# Stepwise mutation of a nanobody against a Comamonadaceae response regulator

The target was a DNA-binding response regulator from Comamonadaceae, possibly a single domain of it.

Target sequence: MTIRVFLVEDTHHLQNAIRDLLQSLGDFAVVSTARTEAEANLWLLDNPGGWDLAVIDLILEQGTGMGVIAKCRRSNDGGRVMIFSDYATPGIRRHCLGLGAHVTIAKTDVNVFMDYCAALAPAN

Starting nanobody, numbered sequentially: QLQLVESGGGLVQAGGSMRLSCAASRNVDIILMGWHRQAPGKQRELVAKIIDDKPDYADSVKGRFTISRDNTKNTVYLQMNSLKVEDTAVYYCAAIPEGESHEYWGQGTQVTVSS

This is the structural model for those sequences.
Amino acid sequence: MTIRVFLVEDTHHLQNAIRDLLQSLGDFAVVSTARTEAEANLWLLDNPGGWDLAVIDLILEQGTGMGVIAKCRRSNDGGRVMIFSDYATPGIRRHCLGLGAHVTIAKTDVNVFMDYCAALAPAN
Amino acid sequence: QLQLVESGGGLVQAGGSMRLSCAASRNVDIILMGWHRQAPGKQRELVAKIIDDKPDYADSVKGRFTISRDNTKNTVYLQMNSLKVEDTAVYYCAAIPEGESHEYWGQGTQVTVSS
């Protein structure tokens, strides 16, 4: 079963890099991307239950990923919400958890990102 | 419910300096505070932010602009040095209080850099 990924990231280069990392794991498909908070929230409203994992950067071209977290929970309460950011400080981890994120991973911790994603894949 | 009050804008010669201030209306912890700008006919863009005490800058202002906070963390400053005509814009303060998810915005302050 393929895990459907919604990717919120404003840099095309980083979108492609994250897509390549997920493809290397084999059980993931990026079903949509958004570059702004408004685009992300519109997609989540229009596609309820249409995703399994949201990968959200905090700093966006317009808005922030913080404003997307609650909309993710409304869009699919069974989905997983990951913050993937250069700014994964202790304060940010606590703040995003309080908003409803499941995990906050620093973009420098690619191994942690890959391990978390691999653990979501179904065991057969 | 959170109000942001900007000050310090105006007219300045190219090569000059200017300091902007933004104060939050209530004494709460702010997790994210910063500055955006919008030039005529252009989209609003990020200039600088402090995210849980870590500064971040747009490439166009690195080395010329410095963002800082006061000890209460309710006021943010933008020191703008080596100003260029291209820095002419309305500068907006934005903030996210701890425990909240959306940005609050100030009314903006005009910065005009003359050649």

All structures and effects reported here were computed rather than measured.

1. I96L/E103L, in CDR3, scored far below the starting design, which remained the current lead. Nanobody I96 had rested against target T64 and M66, and E103 against T64, but the variant could not be placed reliably. Either the altered branching at 96 or the lost charge at 103 may have been responsible.

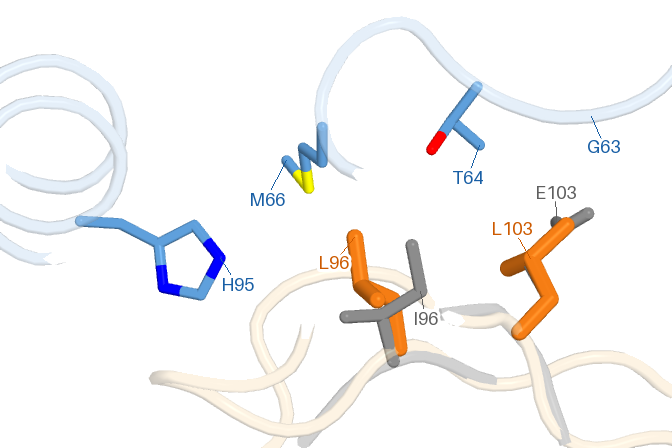
I96L/E103L overlaid on the earlier pose, with old side chains gray, new ones orange and target G63, T64, M66 and H95 blue. These views use one predicted model apiece and draw its polar contacts as dashes; the text counts only contacts that most of the models share.

2. P55Y, in CDR2, improved the modelled interface and was carried forward. Neither proline nor tyrosine touched the target consistently, and packing was lost between nanobody D56 and target Y87 and between nanobody E103 and target T64. The contacts therefore did not explain the gain.

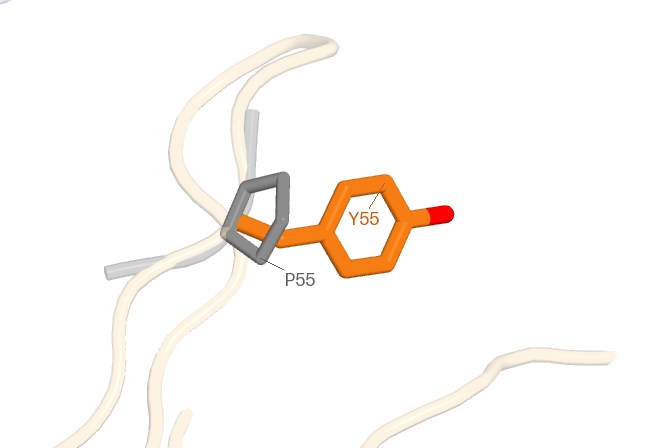
P55Y, with no target residue near enough to be drawn.

3. D52L/E103S was predicted to destabilize the complex severely. In CDR2, D52 had packed against target T89 and G91, hydrogen-bonding to T89 and the G91 backbone, whereas E103 only grazed target T64. No dependable pose emerged. A leucine side chain cannot form those bonds, making D52L the likelier cause, although this step did not separate the two mutations.

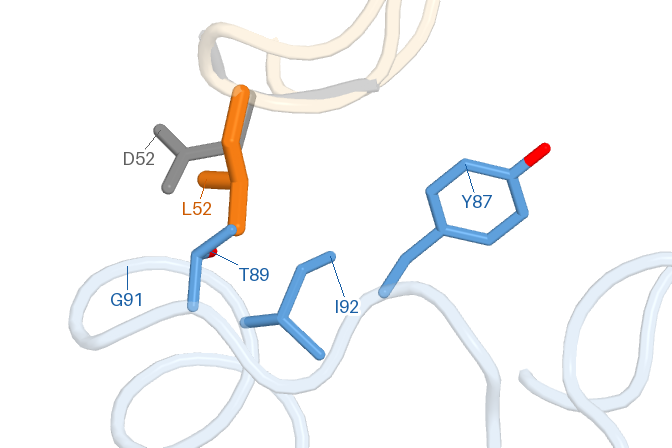
D52L superimposed on the earlier pose, beside target Y87, T89, G91 and I92.

4. K49N/S101D came out far ahead in the prediction, and both mutations joined P55Y in the current lead. In CDR2, K49 had lain against target I59 and Y87, while the shorter asparagine only brushed I59. In CDR3, D101 kept serine's contact with target L99. Nanobody D56 regained its packing on target Y87, and I96 lost its contact with target T64. Withdrawing a positive charge from a largely nonpolar patch may have helped, as may the new carboxylate, but neither was tested alone.

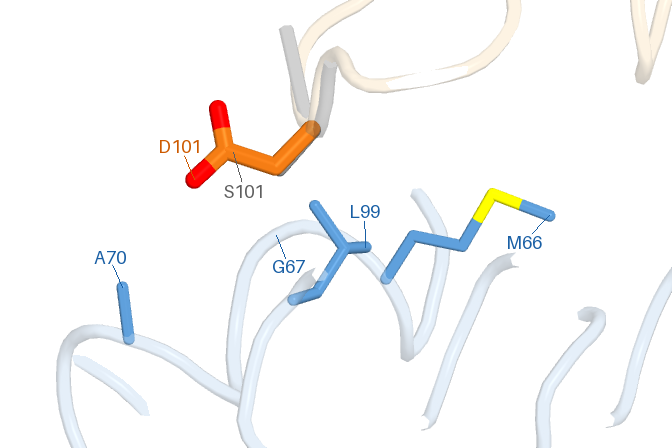
S101D with target M66, G67, A70 and L99.

5. With D101L, the modelled interface deteriorated sharply. Aspartate had sat against target L99, a seemingly suitable partner for leucine, yet the variant had no reliable pose. Since both serine and aspartate had been accommodated, this position probably favored a small polar side chain.

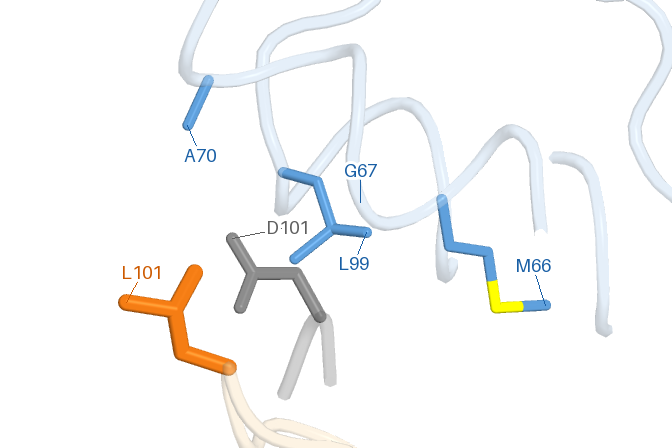
D101L placed on the earlier pose, near target M66, G67, A70 and L99.

6. N49K/D53E, in CDR2, scored below the current lead. The restored lysine packed against target I59 and the glutamate against target T89, where the shorter residues had made only glancing contact. Nanobody D52 also reached target I92. The added contact brought no benefit, perhaps because a charge again lay beside nonpolar I59, though D53E could also have contributed.

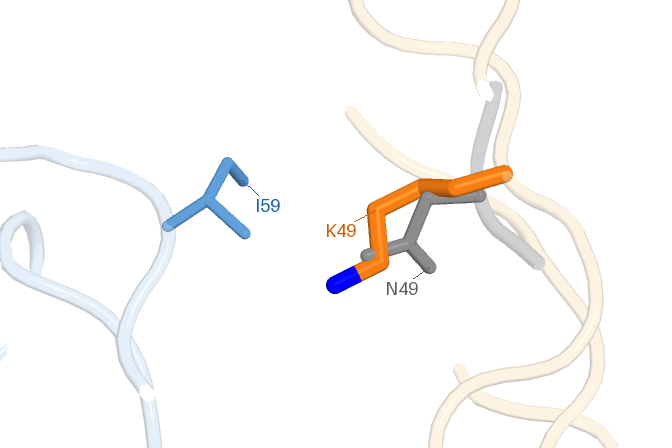
N49K next to target I59.

7. Predicted binding was greatly reduced by D52L/E100I. The lead had hydrogen bonds from D52 to target T89 and G91, and from the backbone of E100, in CDR3, to target H95. The variant found no convincing placement. Isoleucine can in principle keep a backbone bond, so suspicion again fell mainly on position 52.

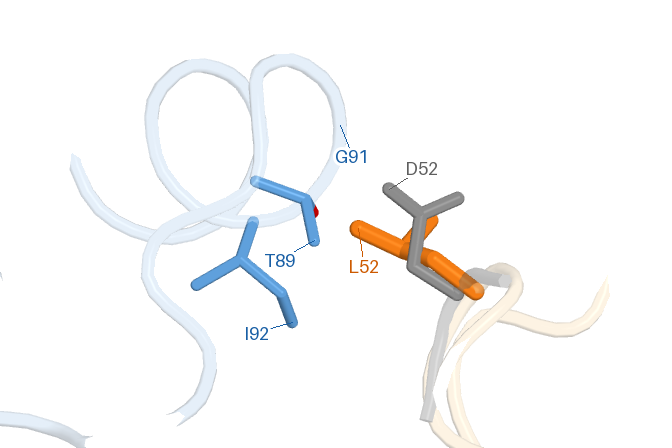
D52L overlaid on the earlier pose, with target T89, G91 and I92.

8. I51M, in CDR2, came out behind in the prediction. Methionine retained isoleucine's contacts with target I59, Y87 and I92 and added M66, while nanobody D52 gained contact with target I92. This hydrophobic patch may have suited a compact, branched side chain better than a longer, flexible one.

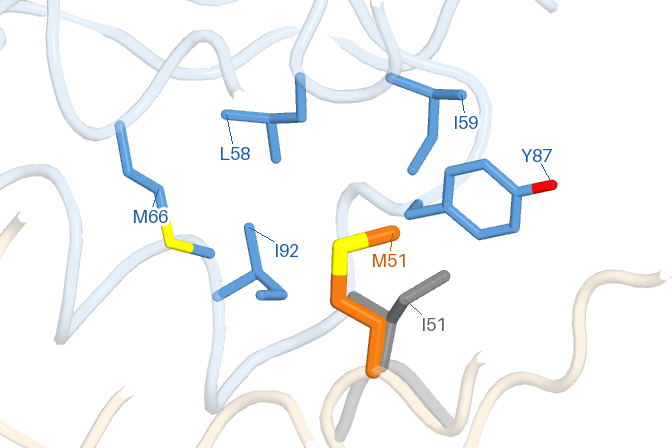
I51M among target L58, I59, M66, Y87 and I92.

9. E103S left predicted binding essentially unchanged and was not retained. Glutamate had only skimmed target G63 and T64, and serine made no persistent contact. Position 103 thus appeared peripheral, suggesting that E103S had contributed little to the loss in step 3.

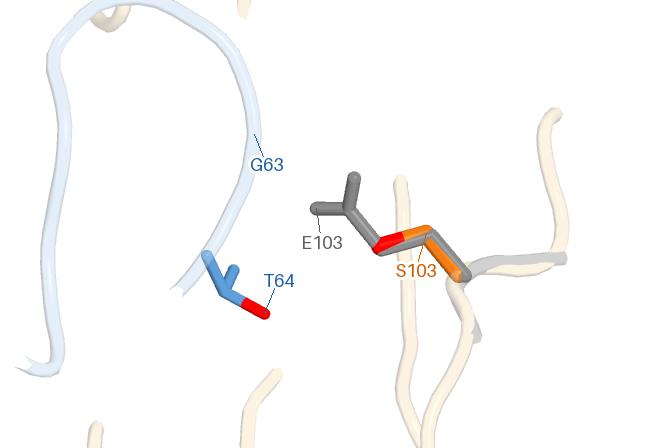
E103S near target G63 and T64.

10. The modelled interface deteriorated greatly with D56G/G99A. In CDR2, D56 had packed against and hydrogen-bonded to target Y87, and in CDR3 the G99 backbone had bonded to target H95. The variant adopted a different pose, with G56 loosely approaching target E37, G63 and T64, and A99 making no steady contact. Loss of the Y87 bond, or of a backbone shape accessible to glycine at 99, might have caused the shift.

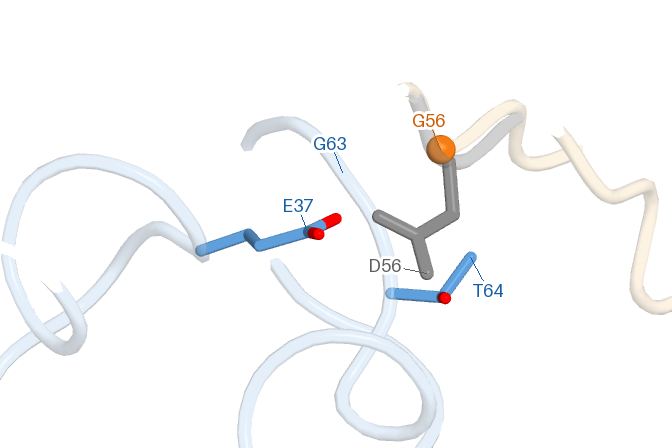
D56G with target E37, G63 and T64, the earlier nanobody being overlaid on the new pose.

11. I31H/N49M fell far behind the current lead in the prediction. In CDR1, I31 had nestled among target M66, G91, I92 and H95, whereas N49 scarcely reached target I59. No trustworthy pose was obtained. A polar ring plausibly fitted poorly in this largely hydrophobic site between two helices, but an effect of N49M could not be excluded.

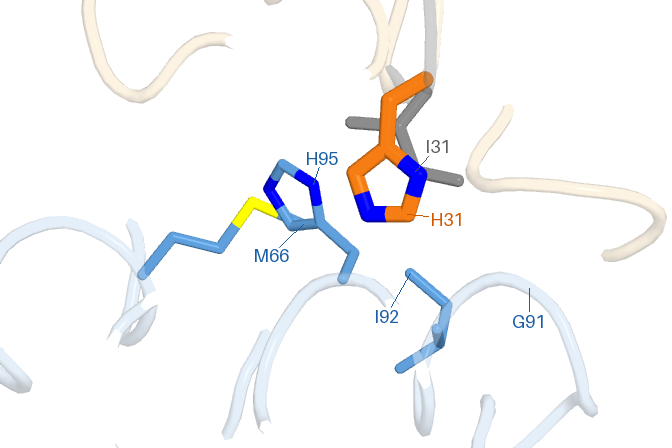
I31H superimposed on the earlier pose, amid target M66, G91, I92 and H95.

12. Y55A/E98K was predicted to destabilize the complex strongly. Y55 had made only marginal contact with target Y87, as had E98, in CDR3, with target H95, so the contacts did not explain why the variant lacked a reliable pose. Alanine removed the tyrosine gained in step 2, and lysine may have been repelled by target R94, the salt-bridge partner of E98 in the starting design.

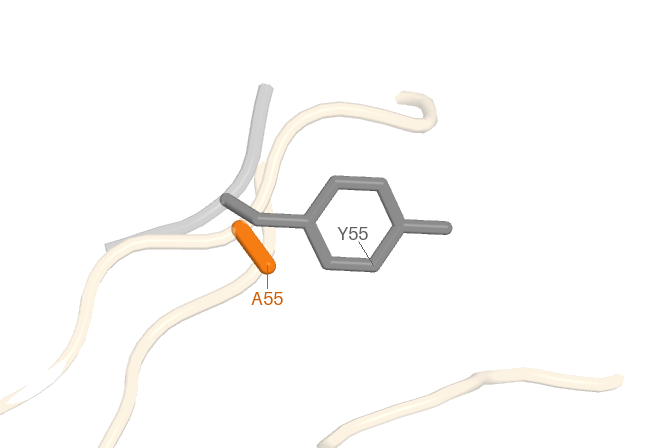
Y55A placed on the earlier pose, with no target residue close enough to show.

13. I31M/L32F, in CDR1, scored far below the current lead. M31 kept the contacts with target G91, I92 and H95 but lost M66. L32 had lightly touched target I59 and T64, whereas F32 pressed against L58, M66 and I92. Nanobody E98 also regained its salt bridge to target R94. The new side chains may have disturbed the fit around target M66, although their separate effects were unresolved.

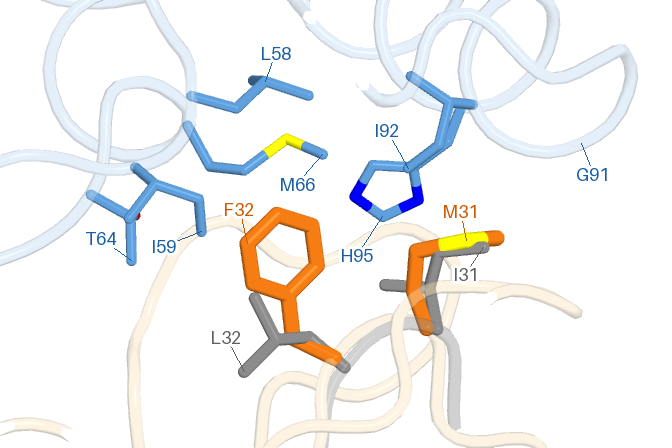
I31M/L32F with target L58, I59, T64, M66, G91, I92 and H95.

14. D52L alone greatly reduced predicted binding. The carboxylate that had bonded to target T89 and the G91 backbone was gone, and the nanobody could not be positioned with confidence. This mutation was therefore enough to cause a loss like those in steps 3 and 7, leaving the effect of E100I unknown.

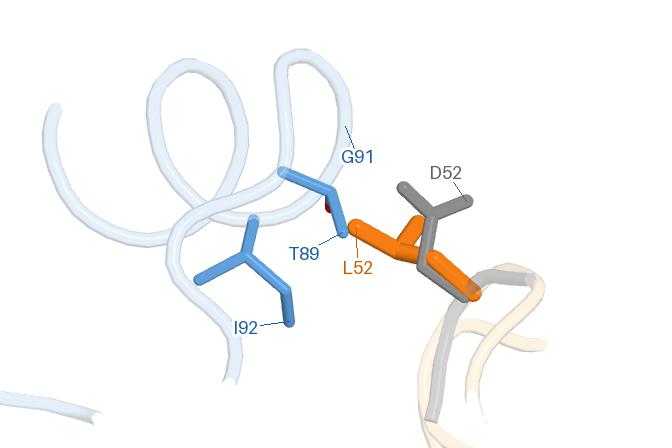
D52L on the earlier pose, facing target T89, G91 and I92.

15. D52N came out far behind in the prediction. Asparagine resembles aspartate in size and can form hydrogen bonds, yet no dependable pose remained. Because D52 had bonded to target T89 and G91 near the start of a helix, where backbone amides favor an anion, its negative charge probably mattered.

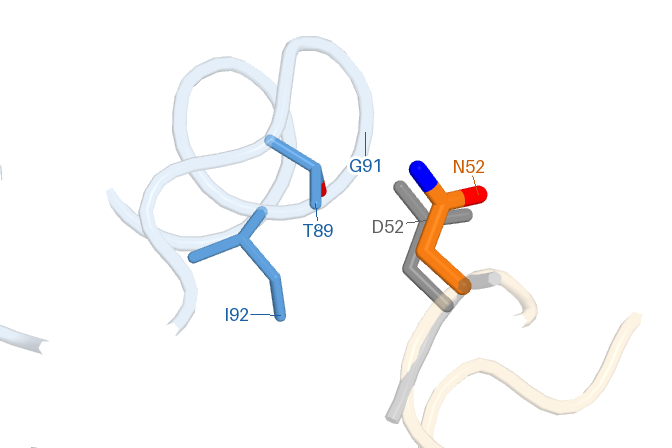
D52N overlaid on the earlier pose, beside target T89, G91 and I92.

16. D56W scored about level with the current lead and was not adopted. Tryptophan lost aspartate's hydrogen bond to target Y87 but still packed against that ring and also reached target I59. The wider nonpolar contact may have offset the missing bond, which was evidently not essential in itself.

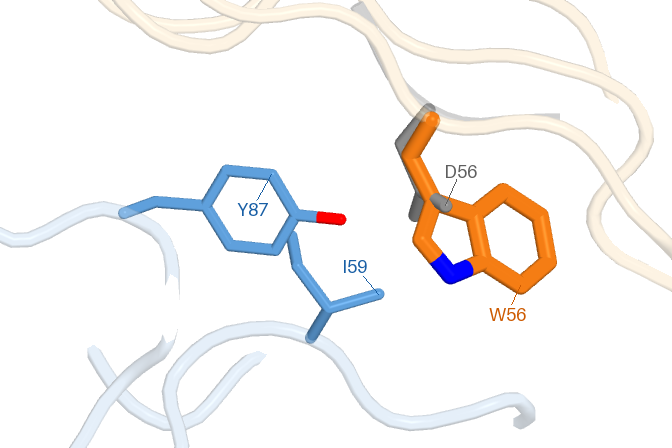
D56W with target I59 and Y87.

The best design overall was the lead from step 4, K49N/P55Y/S101D. It scored far above the starting nanobody, and its interface was predicted with confidence.

Final sequence: QLQLVESGGGLVQAGGSMRLSCAASRNVDIILMGWHRQAPGKQRELVANIIDDKYDYADSVKGRFTISRDNTKNTVYLQMNSLKVEDTAVYYCAAIPEGEDHEYWGQGTQVTVSS

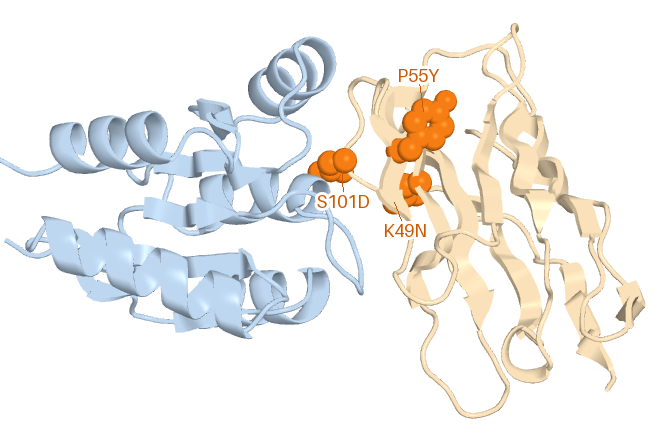
The final complex, with the target pale blue, the nanobody pale orange and the K49N/P55Y/S101D side chains as orange spheres.

Against this target, the predictions favored branched hydrophobic side chains at nanobody positions 31, 51 and 96, together covering target I59, M66, Y87 and I92, although only I51 was tested alone. They strongly favored aspartate at 52, bonded to target T89 and G91, and a small polar residue at 101, beside target L99. The backbones of nanobody G99 and E100 held target H95, and that of framework R44 bonded to target Q62. Position 56 accepted aspartate or tryptophan against target Y87, tyrosine was preferred to proline at 55, and 103 tolerated serine. The predictions argued against leucine or asparagine at 52, leucine at 101 and methionine at 51. On the weaker evidence of paired mutations, they also disfavored lysine at 49 or 98 and replacement of I31, L32, I96 or G99. Additional contacts did not by themselves improve the modelled interface.